# Side-chain changes in a nanobody against a Crp/Fnr family regulator

Target, a Crp/Fnr family transcriptional regulator from Planococcaceae (possibly a single domain): MTRRLQVSEKQTTQVGIENVASRIVAFLADYVVDENNHTFVDLPMTRKDLASYLGTTPETSSRKFSALEEQDLIRQHAKNRIEIMDLDELLFSVE

Starting nanobody: DVQLQASGGGSVQAGGSLRLSCVASQNVFNSQLMGWYRQVPGSQRERVALINSRGPTYAGSVEGRFTISRDNAKNSIYLQMNNLKPEDSAVYYCRAISDGWYWGQGTQVTVSS

In silico complex, binder last:
Amino acid sequence: MTRRLQVSEKQTTQVGIENVASRIVAFLADYVVDENNHTFVDLPMTRKDLASYLGTTPETSSRKFSALEEQDLIRQHAKNRIEIMDLDELLFSVE
Amino acid sequence: DVQLQASGGGSVQAGGSLRLSCVASQNVFNSQLMGWYRQVPGSQRERVALINSRGPTYAGSVEGRFTISRDNAKNSIYLQMNNLKPEDSAVYYCRAISDGWYWGQGTQVTVSS
């Protein structure tokens, strides 16, 4: 009896947990604009609300943004503007 | 299980036009990014055009000649390619980014001089 239920309950709960960076990149790509030879995102919400939206903590979100910046994929500016240094490199960094 | 189906490729003379279509089998249009990439043998895929909730963006090599559009009711994006050049010859791939990262199968575009 119990063995049949066990087989059908294959866990997929780990999908996306290690991919906080990919959820950040997907969010940035969805809001990116290209104006005057500058590619950027003006975050439409606070950093706290963004972390909640992405299903993570503010601390984890902040670390992932910093990691992207260390890789020269983004640059963080005042008033929650995120400059995208190379959109193609950013998109491929999380594949 | 999301499927992306690209179509509309073919052979044309330089200066001609083609229109590519990509339809998603499931709803991936939750204000997420879709787009077109292309690849020639021996090279990496390169971005051609993307469309997101803020509108389209284009690679510099196709700006002014190609137009990406989206029809959310049909779960589809399109690429209108005008004034085609031999260097536009490639396999064109549809891509979607939503709750995952998806690629469609390629469609061949061949532009002869």

Numbering is sequential along each chain, rather than by an antibody scheme. The site spans the target's helical residues from S22 to Y31, the adjoining V32 to D34, a largely hydrophobic stretch from L87 to E95, and a loop from T12 to I17. All structures and binding changes here are computed; none has been measured.

Each candidate is built on and compared with the incumbent, the best design so far. Changed residues belong to the binder, and the residues they contact belong to the target.

## CDR2 and the target's Y31 to D34

R54K changes a CDR2 arginine that lies against target Y31 and V33. The change is predicted to improve binding, and the candidate becomes the incumbent. Lysine keeps both partners in a shifted pose. Its slimmer tip may fit more easily, though the contacts do not explain the gain.

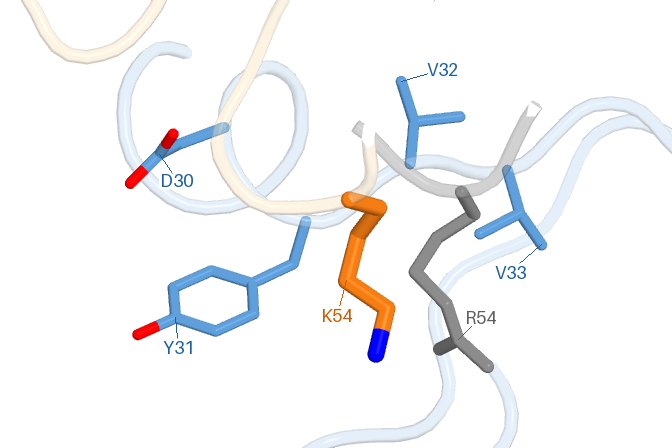
R54K beside target D30, Y31, V32 and V33, with the old side chain gray, the new one orange and the target's residues blue. Here and below, any dashes link polar atoms that lie close in one sampled model; the description keeps to bonds found in a majority of the models.

Y58K replaces a CDR2 tyrosine with no lasting target contact. The variant is predicted to associate less readily than the incumbent. K58 reaches target D34 and binder D99 gains a salt bridge to target R23, but the pose moves. Binder N52 and S53 lose hydrogen bonds to the target backbone, and K54 leaves target V33, which may outweigh the gains.

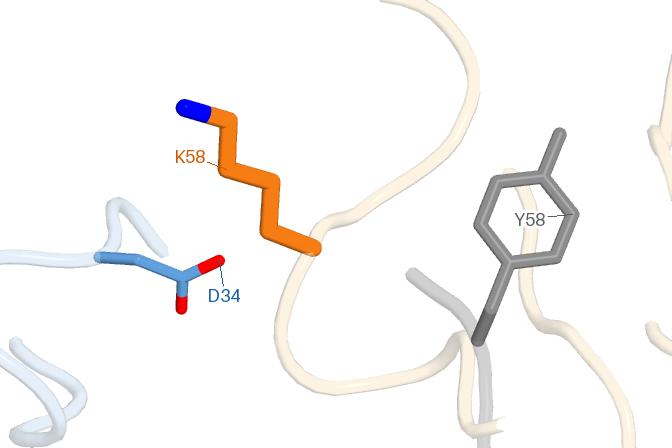
Y58K near target D34, with the old binder overlaid on the new pose.

## CDR3 and the neighbouring loops

N52D and R95L alter two polar contacts: N52 in CDR2 hydrogen-bonds to the backbone of target A29, D30 and V32, and R95 in CDR3 forms a salt bridge with target E95. With both made, predicted recognition deteriorates sharply. No reliable pose emerges. Aspartate lacks asparagine's side-chain hydrogen donor and leucine has no charge, so either could be responsible.

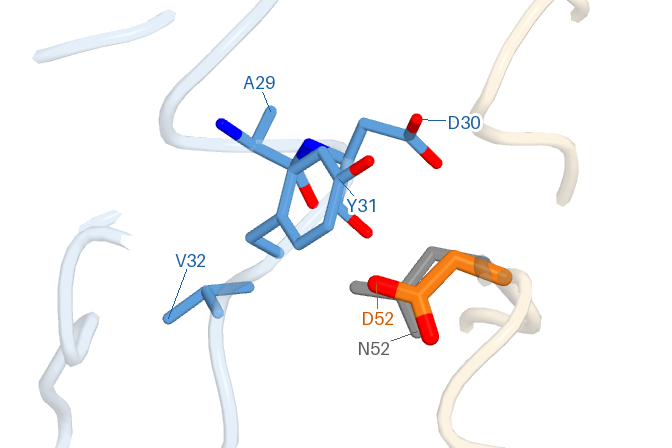
N52D near target A29 to V32, overlaid on the earlier pose.

R95N and D99Y change the same arginine and a CDR3 aspartate that only grazes target Q14 and I17. The modelled interface is much worse than the incumbent's. Neither new residue holds a contact, and in the altered pose binder W101 loses target V25 and V94, while W103 loses F92. The missing salt bridge may contribute.

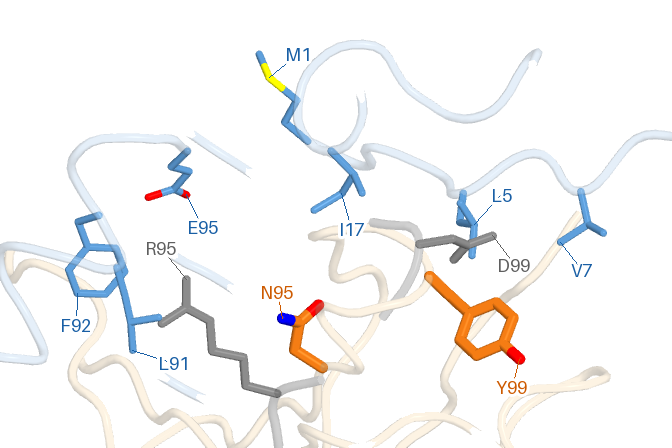
R95N and D99Y with target residues including I17, L91, F92 and E95.

R95Y replaces the partner of target E95 again, alongside Y102F at a CDR3 tyrosine that brushes target T12. Introducing them greatly lowers predicted affinity. Y95 scarcely reaches target L91, and F102 makes no stable contact. As the pose shifts, binder R45 pairs with target E95 instead, so a salt bridge from another position appears insufficient.

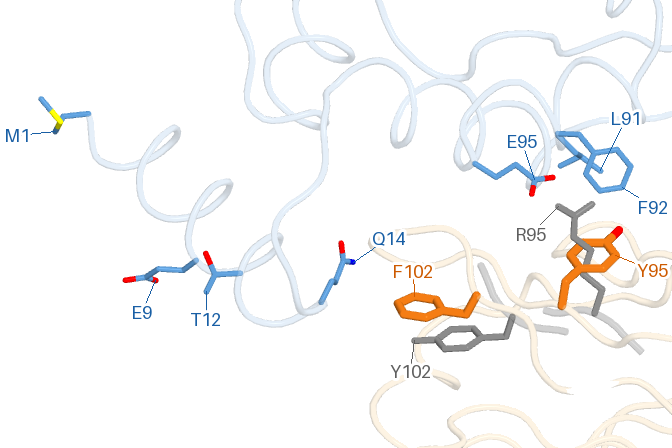
R95Y and Y102F with target residues including T12, Q14, L91 and E95.

Q32K changes a CDR1 residue resting on target D30, and W101I changes the CDR3 tryptophan covering target V25, L91 and V94. This candidate is expected to finish far behind the incumbent. Its placement is uncertain. Isoleucine may cover the hydrophobic patch poorly, but its effect cannot be separated from the lysine's.

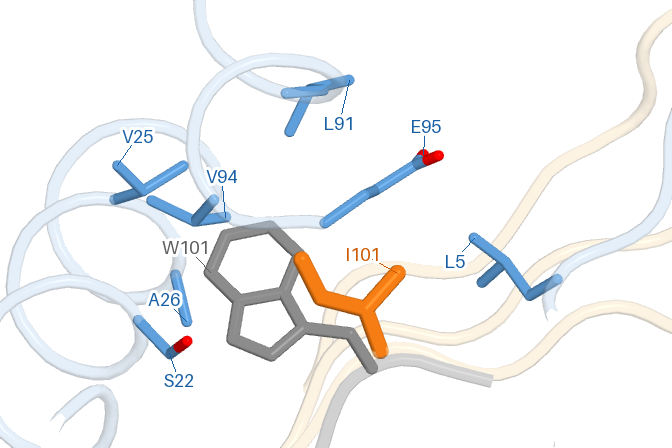
W101I with target residues including S22, V25, L91 and V94.

S53Y replaces a CDR2 serine that hydrogen-bonds to target D30 through both backbone and side chain, while D99H alters the marginal contact with target Q14 and I17. The pair is predicted to impair binding severely. No dependable pose is found. A bulky ring might crowd the D30 contact, although the histidine could also be at fault.

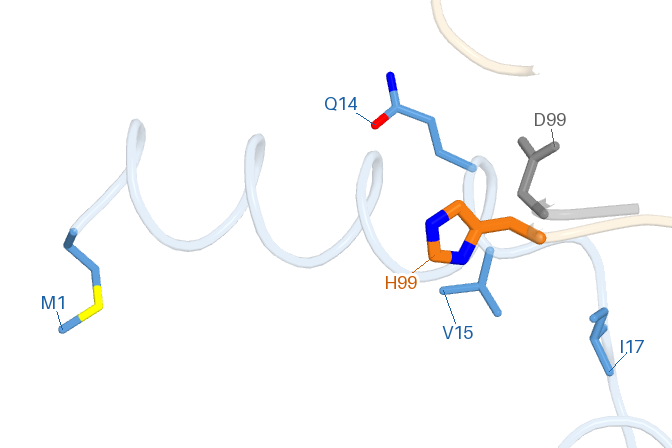
D99H near target M1, Q14, V15 and I17.

## The hydrophobic patch and the D30 edge

L33T changes a CDR1 leucine lying on target A29, and W101F changes the ring over target V25, L91 and V94. The variant is predicted to associate more readily, and both changes are carried forward. T33 hydrogen-bonds to the backbone of target D30, and F101 sits against S22 and V94. A hydroxyl plausibly suits the polar edge and a smaller ring the patch, but neither change is tested alone.

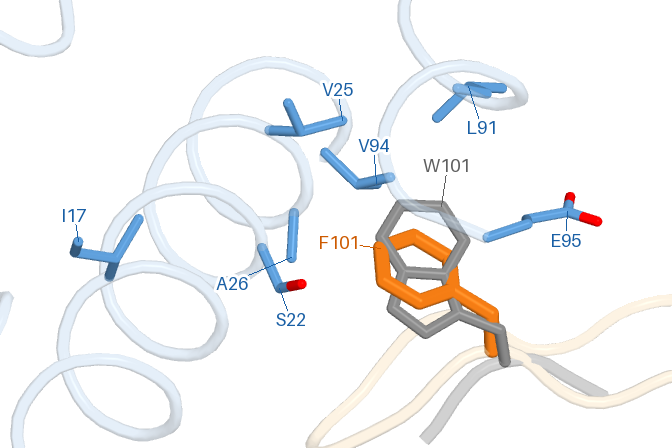
W101F with target residues including I17, S22, V25, L91 and V94.

I97L alters a CDR3 isoleucine touching target A26 and L91, and F101R replaces the ring on target S22 and V94. Modelled recognition falls steeply. L97 retains only L91, and R101 finds no lasting partner. A charged side chain is probably ill suited to this largely nonpolar surface.

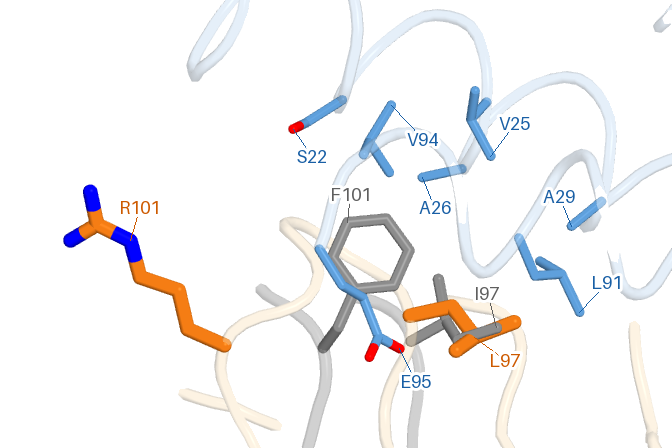
I97L and F101R with target residues including S22, A26, L91 and V94.

S53D and I97R place charges at the serine bonded to target D30 and the isoleucine on target A26 and L91. The computed interface is far poorer than the incumbent's. The binder cannot be placed with confidence. Burying arginine among nonpolar residues could be costly, as could a short acid beside D30.

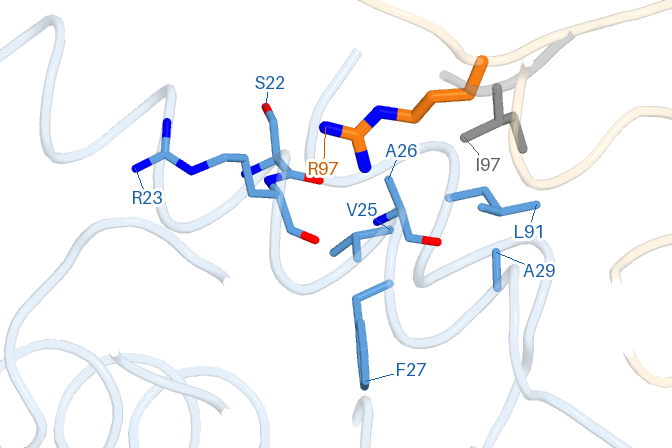
I97R near target A26, L91 and their neighbours, overlaid on the earlier pose.

T33A and N52L replace side chains that hydrogen-bond to the target backbone, T33 at D30 and N52 at A29, D30 and V32. Together they cause a large drop in predicted affinity. No convincing pose results. Neither new side chain can hydrogen-bond, which likely leaves polar target groups unsatisfied.

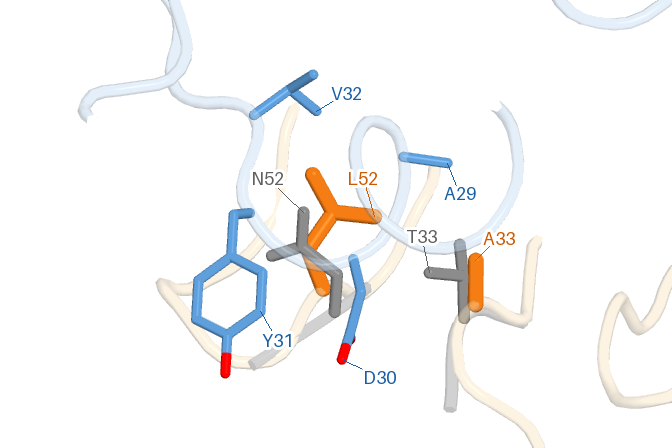
T33A and N52L near target A29 to V32, overlaid on the earlier pose.

## In and around CDR2

S53E changes the serine on target D30, and T57I changes a CDR2 threonine touching target D34. The candidate is expected to come out about level with the incumbent, which stays. E53 keeps the backbone-to-backbone bond and lies against target D30 and Y31, despite the like charge of D30. I57 meets target V32, and binder T33 and R95 gain hydrogen bonds. These additions may offset the repulsion.

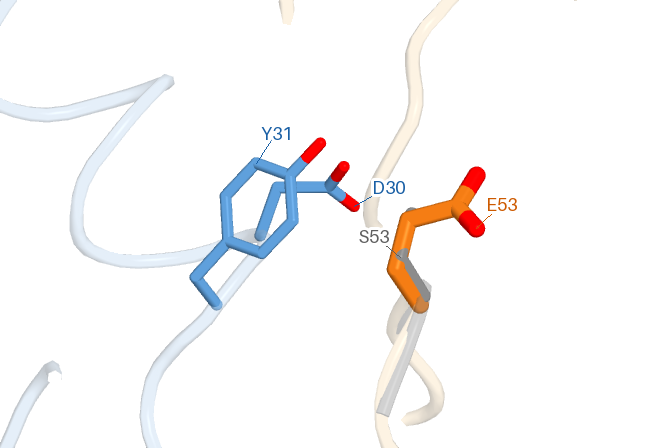
S53E beside target D30 and Y31.

N52T shortens the residue bonded to target A29, D30 and V32, while K54R restores arginine against target Y31 and V33. The pair is predicted to impair binding. T52 bonds only to the D30 backbone, and R54 keeps the lysine's partners. The lost bonds may matter, but reversing the earlier R54K gain could itself explain the decline.

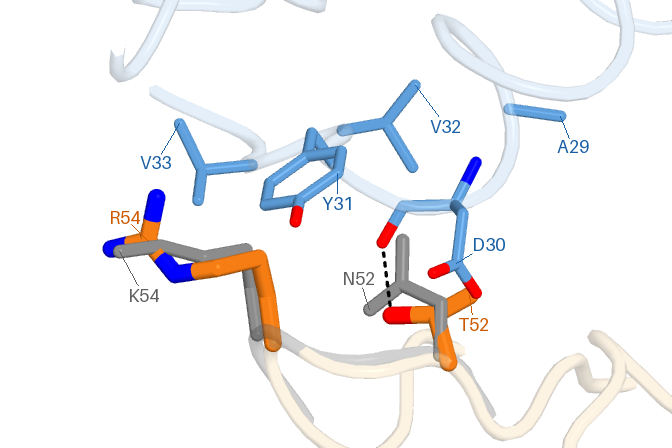
N52T and K54R with target A29 to V33.

M34V in CDR1 and P56I in CDR2 change residues without a persistent target contact. The variant is predicted to associate more readily and becomes the incumbent. Neither new residue engages the target steadily, yet binder T33 gains a hydrogen bond to target D30 and Y37 now rests on D88. The benefit is presumably indirect, perhaps through loop shape, and cannot be assigned to either change.

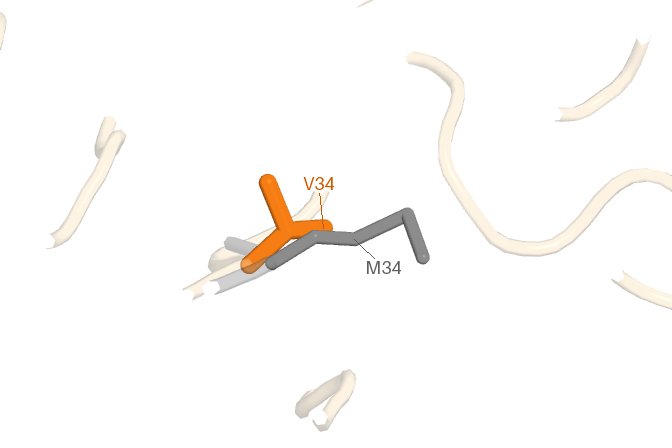
M34V, with the old binder overlaid on the new pose and no target residue close enough to draw.

## The CDR3 loop and the D30 contact

Y102D replaces a tyrosine that now lies against target Q14. Predicted recognition deteriorates greatly. D102 holds no contact, the pose moves, and framework residues Y37 and R47 lose packing against target D88. The ring may help seat the binder well beyond its own contact.

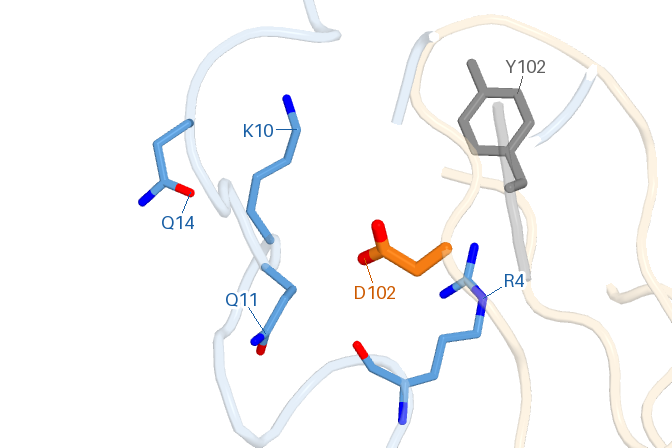
Y102D near target R4, K10, Q11 and Q14.

F101L changes a residue that, in this incumbent, touches target I17, S22, A26, V94 and E95 and shares a backbone hydrogen bond with V15. The modelled interface is much worse. L101 keeps only V94, and the pose shifts. Because this change is made alone, it suggests that hydrophobicity is insufficient here without a broad, flat ring.

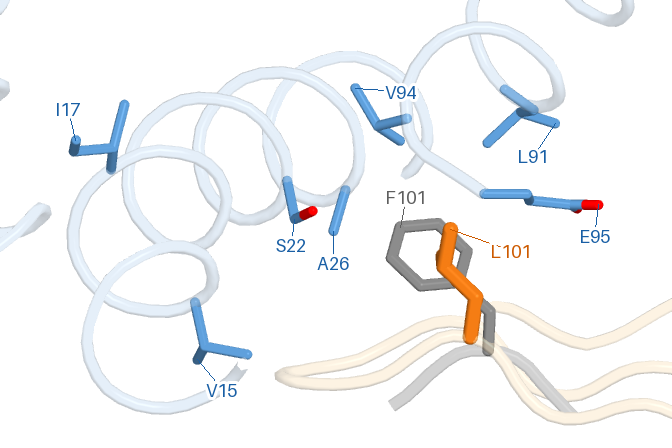
F101L with target V15, I17, S22, A26, L91, V94 and E95.

I97V trims the residue on target A26 and L91, and G100D adds a side chain where CDR3 skims target V15 to I17. Introducing them sharply reduces predicted affinity. V97 keeps both partners, while D100 has no stable contact. The pose shifts, weakening binder S53's hold on target D30. Glycine's small size or flexibility may be needed, though valine's share is unknown.

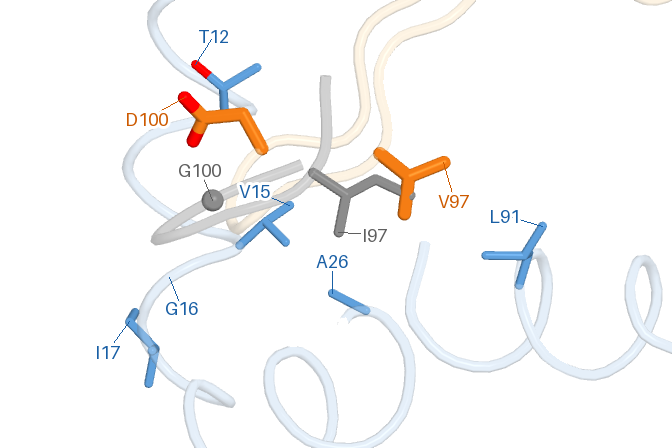
I97V and G100D with target residues including V15, G16, I17, A26 and L91.

S53G removes the serine side chain that touches and hydrogen-bonds to target D30. The candidate is expected to fall behind the incumbent. G53 preserves the backbone bonds but loses the side-chain bond and packing, suggesting that these add something the backbone alone does not supply.

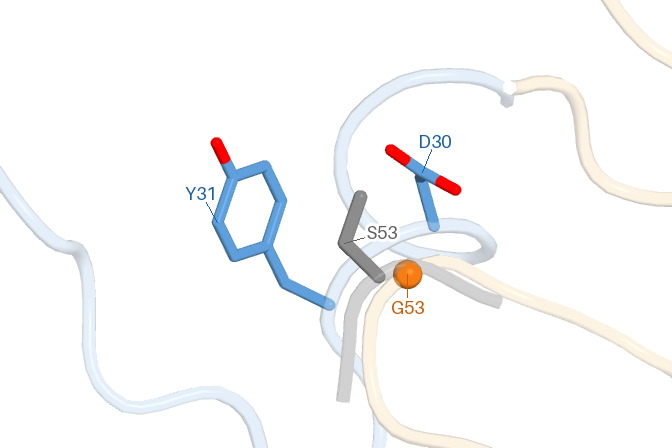
S53G beside target D30 and Y31.

## The whole interface

The best design carries L33T, M34V, R54K, P56I and W101F. It is predicted to bind far better than the starting nanobody, with a confidently modelled interface.

Final nanobody: DVQLQASGGGSVQAGGSLRLSCVASQNVFNSQTVGWYRQVPGSQRERVALINSKGITYAGSVEGRFTISRDNAKNSIYLQMNNLKPEDSAVYYCRAISDGFYWGQGTQVTVSS

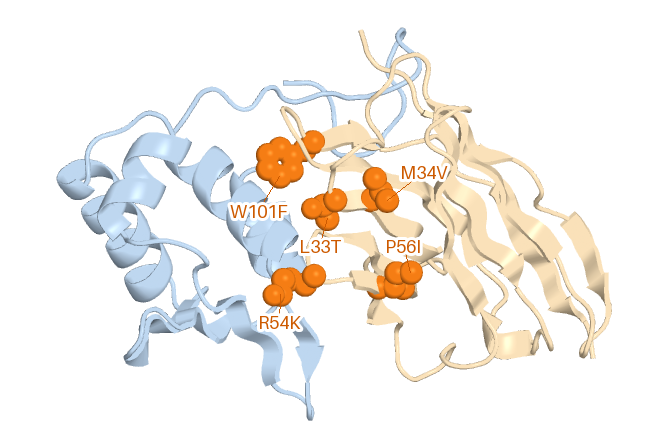
The final complex, with the target pale blue, the binder pale orange and side chains that differ from the start as orange spheres.

Around target D30, the predictions favor compact hydrogen-bonding side chains: binder T33, N52 and S53, although glutamate at 53 is tolerated alongside T57I. Against target Y31 and V33, they prefer lysine to arginine at binder position 54. On the hydrophobic patch, they favor an aromatic ring at 101, phenylalanine in the best design, with I97 on target A26 and L91. Binder Y102 covers target Q14, and framework W103 covers F92. The target's acids are met by binder R95 at E95 and by R47 and Y37 at D88. V34 and I56 appear to help indirectly as a pair.

The predictions disfavor leucine at binder position 101, aspartate at 102, glycine at 53 and lysine at 58. On the less direct evidence of paired changes, they also argue against replacing N52, R95 or G100, and against charges at 97 or 101.